The starting design is a nanobody that sits against a bacterial CoA-binding domain-containing protein, touching it with all three CDR loops.

Target sequence: MWTAPDDATIAQILRDTKTIAIVGVSANPDRPSHGVYRYLAEHSPYRIFLVNPTISELDGKTVYPSLDALPETPDVVDVFRRPEELAGIAQEAIDIGARTLWFQLDLVDLDAANKATEAGLQVVMDRCTEIEFARLGPH

Starting nanobody: EVQLQASGGGLVQAGGSLRLSCAASRSIRFYLYSGWYRQAPGKQRELVASIYFGDSTKYPDSVKGRFAISRDNAENTVYLQMNSLKPEDTAVYYCNTINSYDEEFWGQGTQVTVSS

Computed backbone of the complex, before any changes:
């Protein structure tokens, strides 16, 4: 049964993370997914993978069509996708063995969260990785 | 239903100031992006201010130094402070936000009229 993580747990996730996959990253600089990518690229120690089947490159970096196309398993799967896609992305995160499944603001799917939790993933929902990193992330 | 409401418009003399507010219902939170736009009769809608999380703001040259966008997350409200107003600033002003999966939410506009 999934329960919302407390600040100590979120801080631990952010401290332990080395790699993050931003699923649904946009090339449009006015979109939240782009802004979060740029923020984390600039302020975090994380290696960032970009995932979006509709684009192939951003800032000279490869954009992968799916999580299973990534060259390594990310620690965090950071999701900027429509609610109806969350269950499928959760299953992909489980299948590749990610450590954390993270649904961005207003993205909640309790069944998907329960499945990922039962599979051993930590799950964060309805939170922004940029906001939480600024608040609780490592220096 | 999506509800953004822009308010605070009115009639003001040139050189005056106005503060516009954009409020959202409890089901909508202002996300990483919020913007203010304006549209004068017969003209295209144009961006006048945007704010990104962490105080990153953008303004076109026509309003830079005169307009300031800000956000109050506790009140779920975005503001536009307009100073040194000119007759050319007369327009209907609109606010928006964009959520985590690229849905745009727009409010009804508020009229700003700047007289000489």
């Amino acid at each position: 049964m999934w329960t919302a993580p407390d600040d100590a747990t979120i801080a631990q996730i952010l401290r332990d993370t080395k790699t993050i996959a931003i699923v649904g990253v946009s090339a449009n600089p006015d979109r939240p997914s782009h802004g979060v990518y740029r923020y984390l690229a600039e302020h975090s120690p994380y290696r960032i993978f970009l995932v979006n089947p509709t684009i192939s490159e951003l800032d000279g970096k490869t954009v992968y069509p799916s999580l299973d196309a990534l060259p390594e398993t990310p620690d965090v799967v950071d999701v900027f996708r429509r609610p109806e896609e969350l269950a499928g992305i959760a299953q992909e995160a489980i299948d590749i063995g990610a450590r954390t499944l993270w649904f961005q603001l207003d993205l909640v799917d309790l069944d998907a969260a329960n499945k990922a939790t039962e599979a051993g993933l930590q799950v964060v929902m309805d939170r922004c990785t940029e906001i939480e990193f600024a608040r609780l992330g490592p220096h | 239903e999506v509800q953004l409401q822009a308010s605070g418009g009115g009639l003001v003399q040139a050189g005056g100031s106005l503060r516009l507010s954009c409020a959202a219902s409890r089901s909508i939170r202002f996300y990483l992006y919020s913007g203010w736009y304006r549209q004068a009769p017969g003209k295209q809608r144009e961006l006048v201010a945007s704010i990104y999380f962490g105080d990153s703001t953008k303004y076109p040259d026509s309003v830079k130094g005169r307009f300031a966008i800000s956000r109050d997350n506790a009140e779920n409200t975005v503001y536009l402070q307009m100073n040194s107003l000119k007759p050319e600033d007369t327009a209907v002003y609109y606010c928006n936000t964009i959520n985590s999966y690229d849905e745009e939410f727009w409010g009804q506009g508020t009229q700003v009229t700047v007289s000489s």

Residues are numbered sequentially along each chain, not by an antibody scheme. All structures, and all judgments of whether binding rises, falls or holds, are computed rather than measured.

In CDR1, R29 forms salt bridges with target D106 and D126, while L32 rests on target P32, V36, C128 and I131. In CDR2, Y52 and F53 meet the helices bearing target G35 and E130. In CDR3, Y101 lies against target R81, R82, P83 and L107, and D102 and E104 pair with target R31. This design is the first reference.

## Mutant 1

With F to H at position 53 and I to R at position 98, predicted affinity falls far below the reference. H53 keeps the old ring's contacts with target E130 and I131 but loses A134. R98 gains a backbone hydrogen bond to target D30, yet brings positive charge beside target R31, where isoleucine simply packed. Repulsion may contribute to the loss.

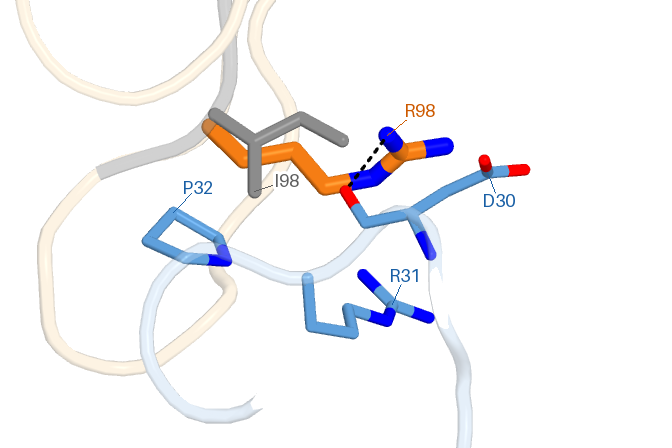
Binder I to R at position 98 near target D30, R31 and P32, with the old side chain gray, the new one orange and target residues blue. Throughout, dashed lines are the polar contacts of just the one model drawn; the text counts only contacts that most of the models share.

## Mutant 2

Y to L at position 52 and F to P at position 53 probably make no real difference to computed affinity. L52 gives up tyrosine's hydrogen bonds to target E130 and the G35 and V36 backbone, while P53 packs against target V36 and E130. New contacts from binder L32 and Y33 may compensate. The reference stays.

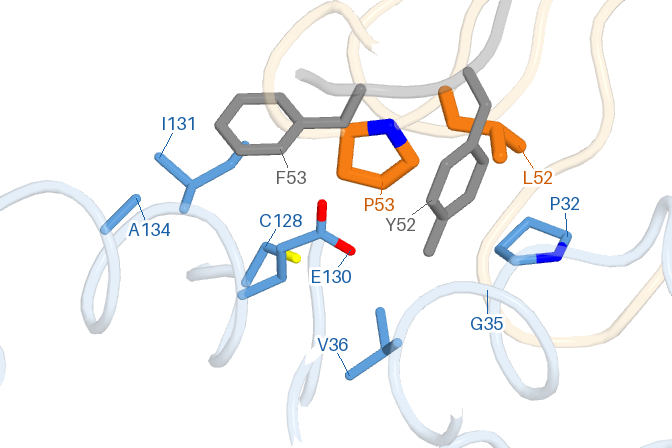
Binder Y to L at position 52 and F to P at position 53, near target G35, V36 and E130.

## Mutant 3

The predicted consequence of R to P at position 29 and Y to E at position 101 is greatly weakened binding. The mutations remove the arginine that paired with target D106 and D126 and the ring that covered target R81 to P83. No reliable arrangement of the complex emerges, so new contacts cannot explain the result.

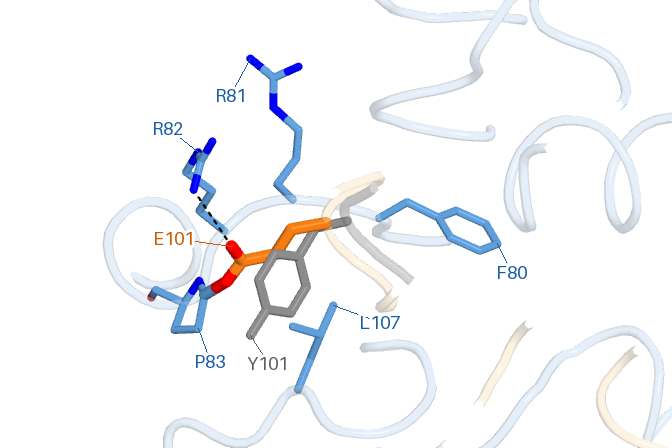
Binder Y to E at position 101, with target R81, R82, P83 and L107.

## Mutant 4

Carrying R to L at position 29 and Y to D at position 101, the nanobody is expected to bind far more weakly than the reference. L29 makes no lasting contact, and D101 retains only target R82 and L107. An acid might seem suited to the nearby arginines, but it forms no salt bridge and offers less surface than tyrosine.

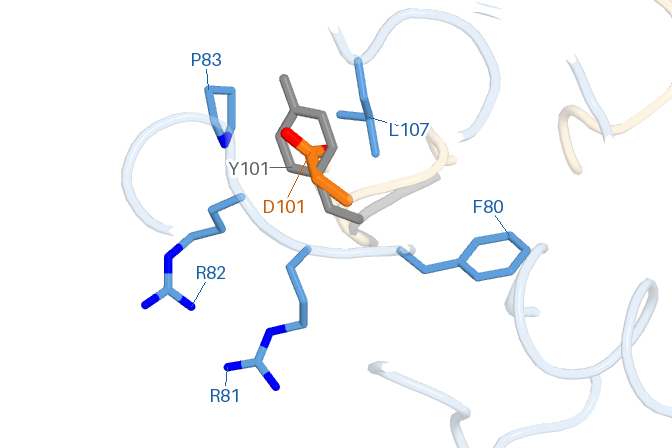
Binder Y to D at position 101, with target R81, R82, P83 and L107.

## Mutant 5

With R to E at position 29 and F to P at position 53, predicted affinity roughly matches the reference, which stays. E29 loses both salt bridges and only grazes target L105, but binder R26 now pairs with target D106. P53 rests on target I131. R29 thus appears replaceable here, which casts suspicion on the loss of Y101 in mutants 3 and 4.

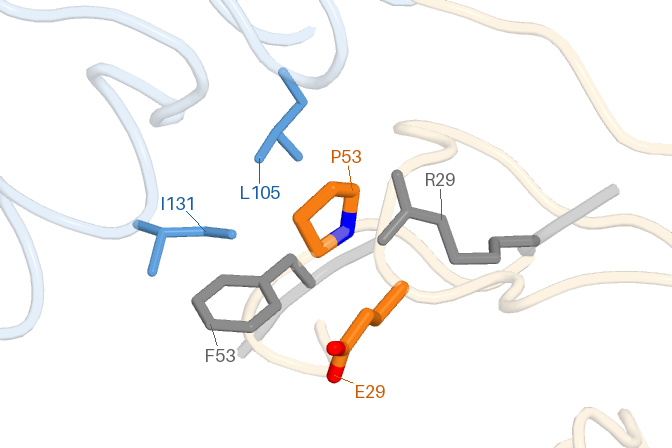
Binder R to E at position 29 and F to P at position 53 near target L105 and I131, with the old binder overlaid on the new pose.

## Mutant 6

Y to F at position 52 and G to L at position 54 bring a predicted gain in affinity. F52 sheds the hydrogen bonds but packs on target D30 and G35. Where glycine made no stable contact, L54 reaches target Y39, E130, I131 and A134. Covering this largely nonpolar helical surface plausibly helps, although the two effects cannot be separated. This mutant becomes the reference.

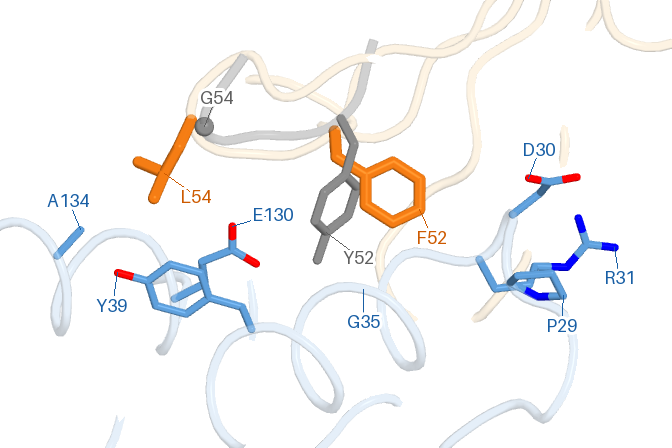
Binder Y to F at position 52 and G to L at position 54, near target D30, G35, Y39, E130 and A134.

## Mutant 7

F to K at position 53 with S to Y at position 100 greatly weakens modelled binding. K53 gains a salt bridge to target E130 but loses phenylalanine's contacts with target P32 and V36. Y100 trades serine's hydrogen bond to the target L105 backbone for packing around target F80, Q104 and C128. The ring may be too bulky there, or the lysine poorly suited to its nonpolar neighbors.

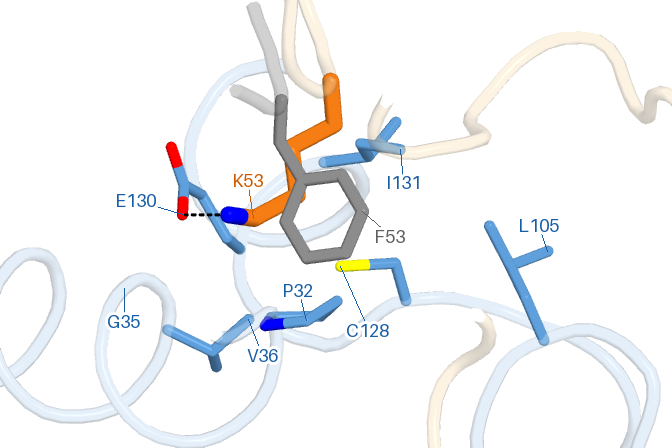
Binder F to K at position 53, near target C128, E130 and I131.

## Mutant 8

Carrying I to F at position 98 and N to S at position 99, the nanobody is predicted to bind more weakly than the reference. F98 adds target D30 to isoleucine's contacts with R31 and P32, and residue 99 only brushes target P32 either way. Binder E104 loses its salt bridge to target R31, perhaps because the larger ring disturbs that pairing.

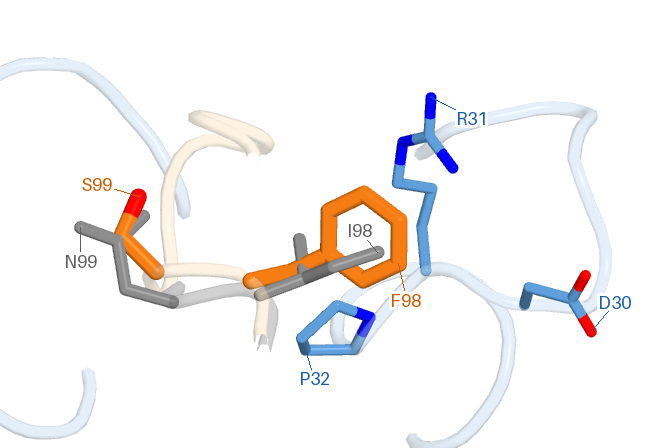
Binder I to F at position 98 and N to S at position 99, beside target D30, R31 and P32.

## Mutant 9

With F to L at position 30 and F to P at position 53, predicted affinity increases, and both mutations enter the reference. The contacts do not explain why. Binder residue 30 holds no contact before or after, and P53 keeps only target E130 and I131 from phenylalanine's broader footprint. Proline may steady CDR2, but it brought no net gain in mutants 2 and 5.

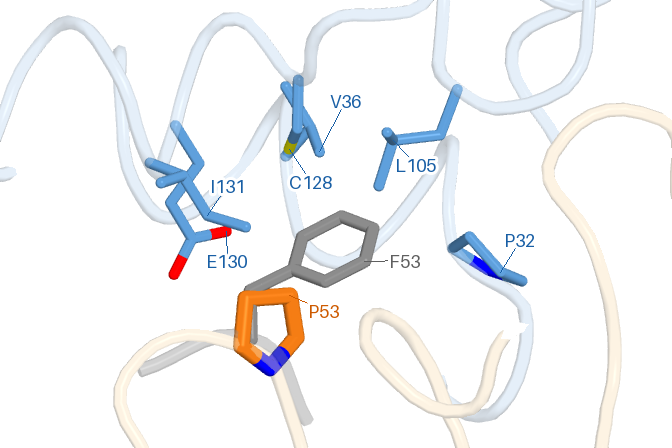
Binder F to P at position 53, near target V36, C128, E130 and I131.

## Mutant 10

Y to K at position 31 and L to H at position 54 give a probable loss in computed affinity. K31 packs on target L105, as tyrosine did. H54 keeps target Y39 and A134 and hydrogen-bonds to E130, but loses I131. The polar bond may be a poor trade for leucine's hydrophobic fit, though the lysine could also cost something.

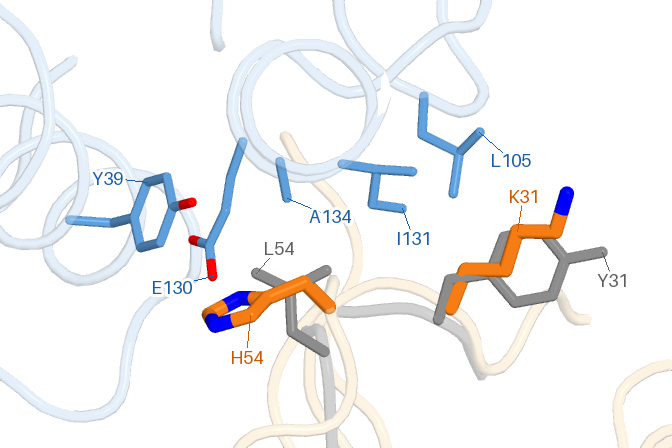
Binder Y to K at position 31 and L to H at position 54, near target Y39, L105, E130, I131 and A134.

## Mutant 11

The expected consequence of S to G at position 100 and Y to S at position 101 is weakened binding. Serine 100 packed on target F80 and bonded to the target L105 backbone, whereas glycine merely skims them. S101 hardly reaches the target R81 to P83 stretch, again suggesting that this surface favors a broad side chain.

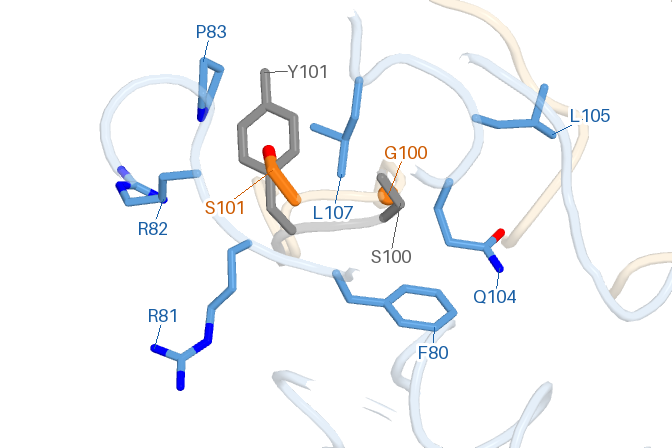
Binder S to G at position 100 and Y to S at position 101, beside target F80 to P83, L105 and L107.

## Mutant 12

Carrying L to F at position 32 and S to L at position 100, the nanobody is modelled as a far weaker binder than the reference. F32 keeps target P32 and L105 but loses C128. L100 packs against target F80, Q104 and L107 without serine's hydrogen bond. Both side chains grow near target L105, so crowding is a plausible cause.

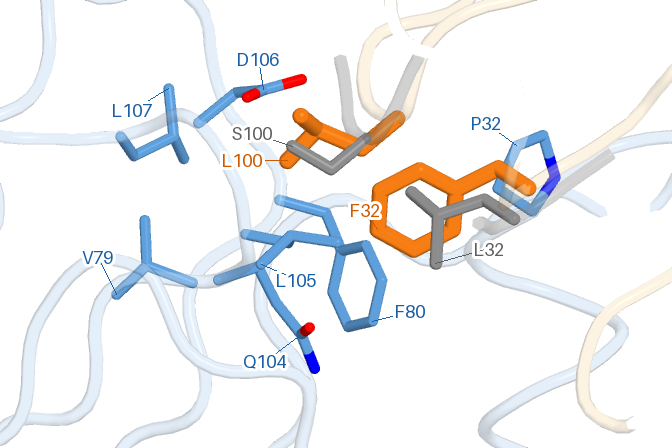
Binder L to F at position 32 and S to L at position 100, near target P32, F80, Q104, L105 and L107.

## Mutant 13

With S to T at position 56, K to R at position 58 and S to A at position 100, predicted affinity rises. Residue 56 still holds no contact. Unlike lysine, R58 packs on target P29 and forms a salt bridge with target D30, despite the like charge of target R38 nearby. Binder L47, S50 and F52 also engage that aspartate, which may explain the gain. A100 touches the target only lightly, so serine's hydrogen bond seems dispensable. All three mutations enter the reference.

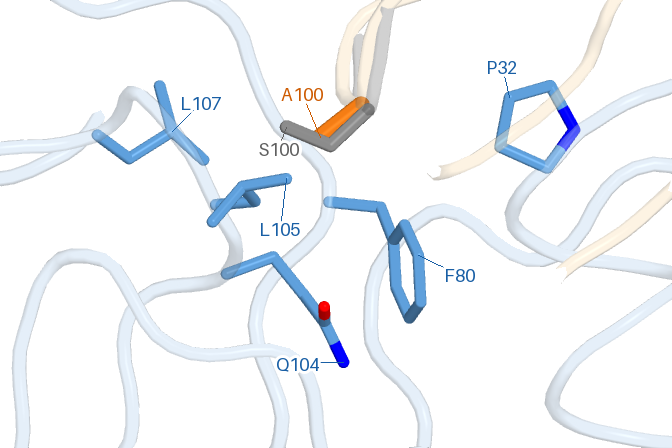
Binder S to A at position 100, among target P32, F80, Q104, L105 and L107.

## Mutant 14

L to I at position 32 and F to L at position 52 bring a large predicted loss in affinity. I32, branched closer to its backbone, misses target C128. L52 loses target D30 and G35, and binder L47 and S50 also let go of that aspartate. Leucine 52 was tolerated in mutant 2, so the ring may matter mainly within this newer cluster, or I32 may bear the cost.

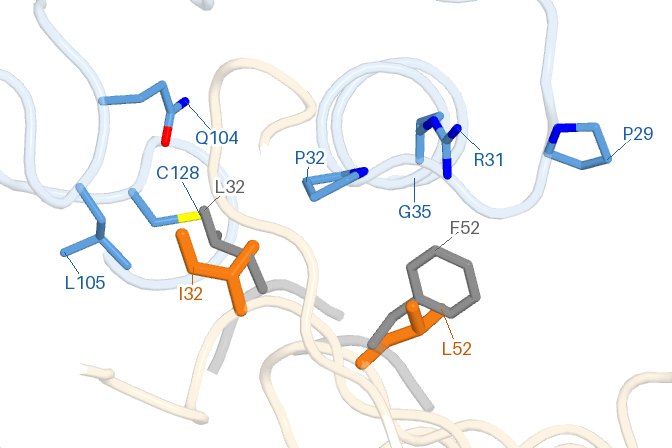
Binder L to I at position 32 and F to L at position 52, near target P32, G35, L105 and C128.

## Mutant 15

R to Y at position 29, L to Y at position 32 and R to F at position 58 weaken predicted binding. Y32 packs more widely than leucine and hydrogen-bonds to target Q104 and the L105 backbone. However, Y29 and F58 hold no contacts, giving up the arginines' salt bridges to target D106, D126 and D30. Those losses may outweigh anything Y32 adds.

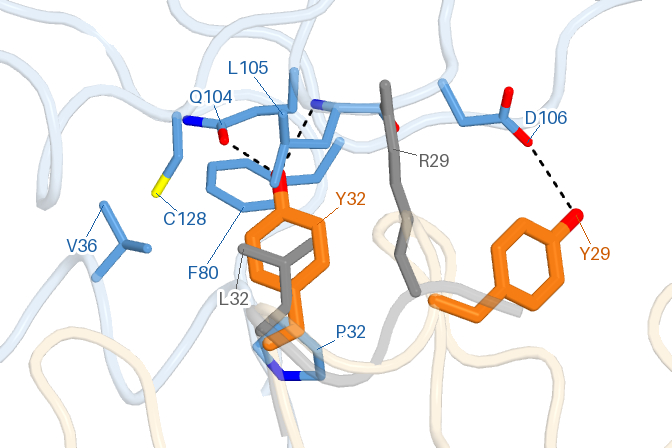
Binder R to Y at position 29 and L to Y at position 32, near target P32, Q104, L105 and D106.

## What the target favors

The best design is mutant 13, which carries L30, F52, P53, L54, T56, R58 and A100. It has a confidently modelled interface and is predicted to bind far better than the starting nanobody.

Final sequence: EVQLQASGGGLVQAGGSLRLSCAASRSIRLYLYSGWYRQAPGKQRELVASIFPLDTTRYPDSVKGRFAISRDNAENTVYLQMNSLKPEDTAVYYCNTINAYDEEFWGQGTQVTVSS

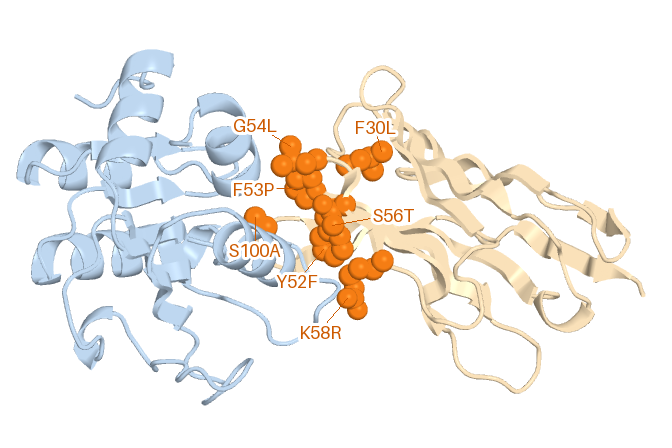
The final complex, with the target pale blue, the binder pale orange and side chains that differ from the start as orange spheres.

Because mutations always come in groups, individual preferences remain inferences. The predictions favor nonpolar cover for the target's helices, with binder P53 on E130 and I131 and binder L54 on Y39 and A134. They favor leucine at binder position 32, reaching target P32, L105 and C128, and a broad tyrosine at 101 over target R81 to P83. Position 100 does best with a small alanine or serine.

Around target D30, the predictions favor binder R58 supported by S50 and F52. Target R31 is best met by binder I98 and the acidic D102 and E104. Binder R29 suits target D106 and D126 but appears replaceable.

The predictions argue against positive charge or an aromatic ring at binder position 98, bulk at 100, small or acidic residues at 101, and polar replacements at 53 and 54. Extra contacts alone do not reliably improve predicted binding.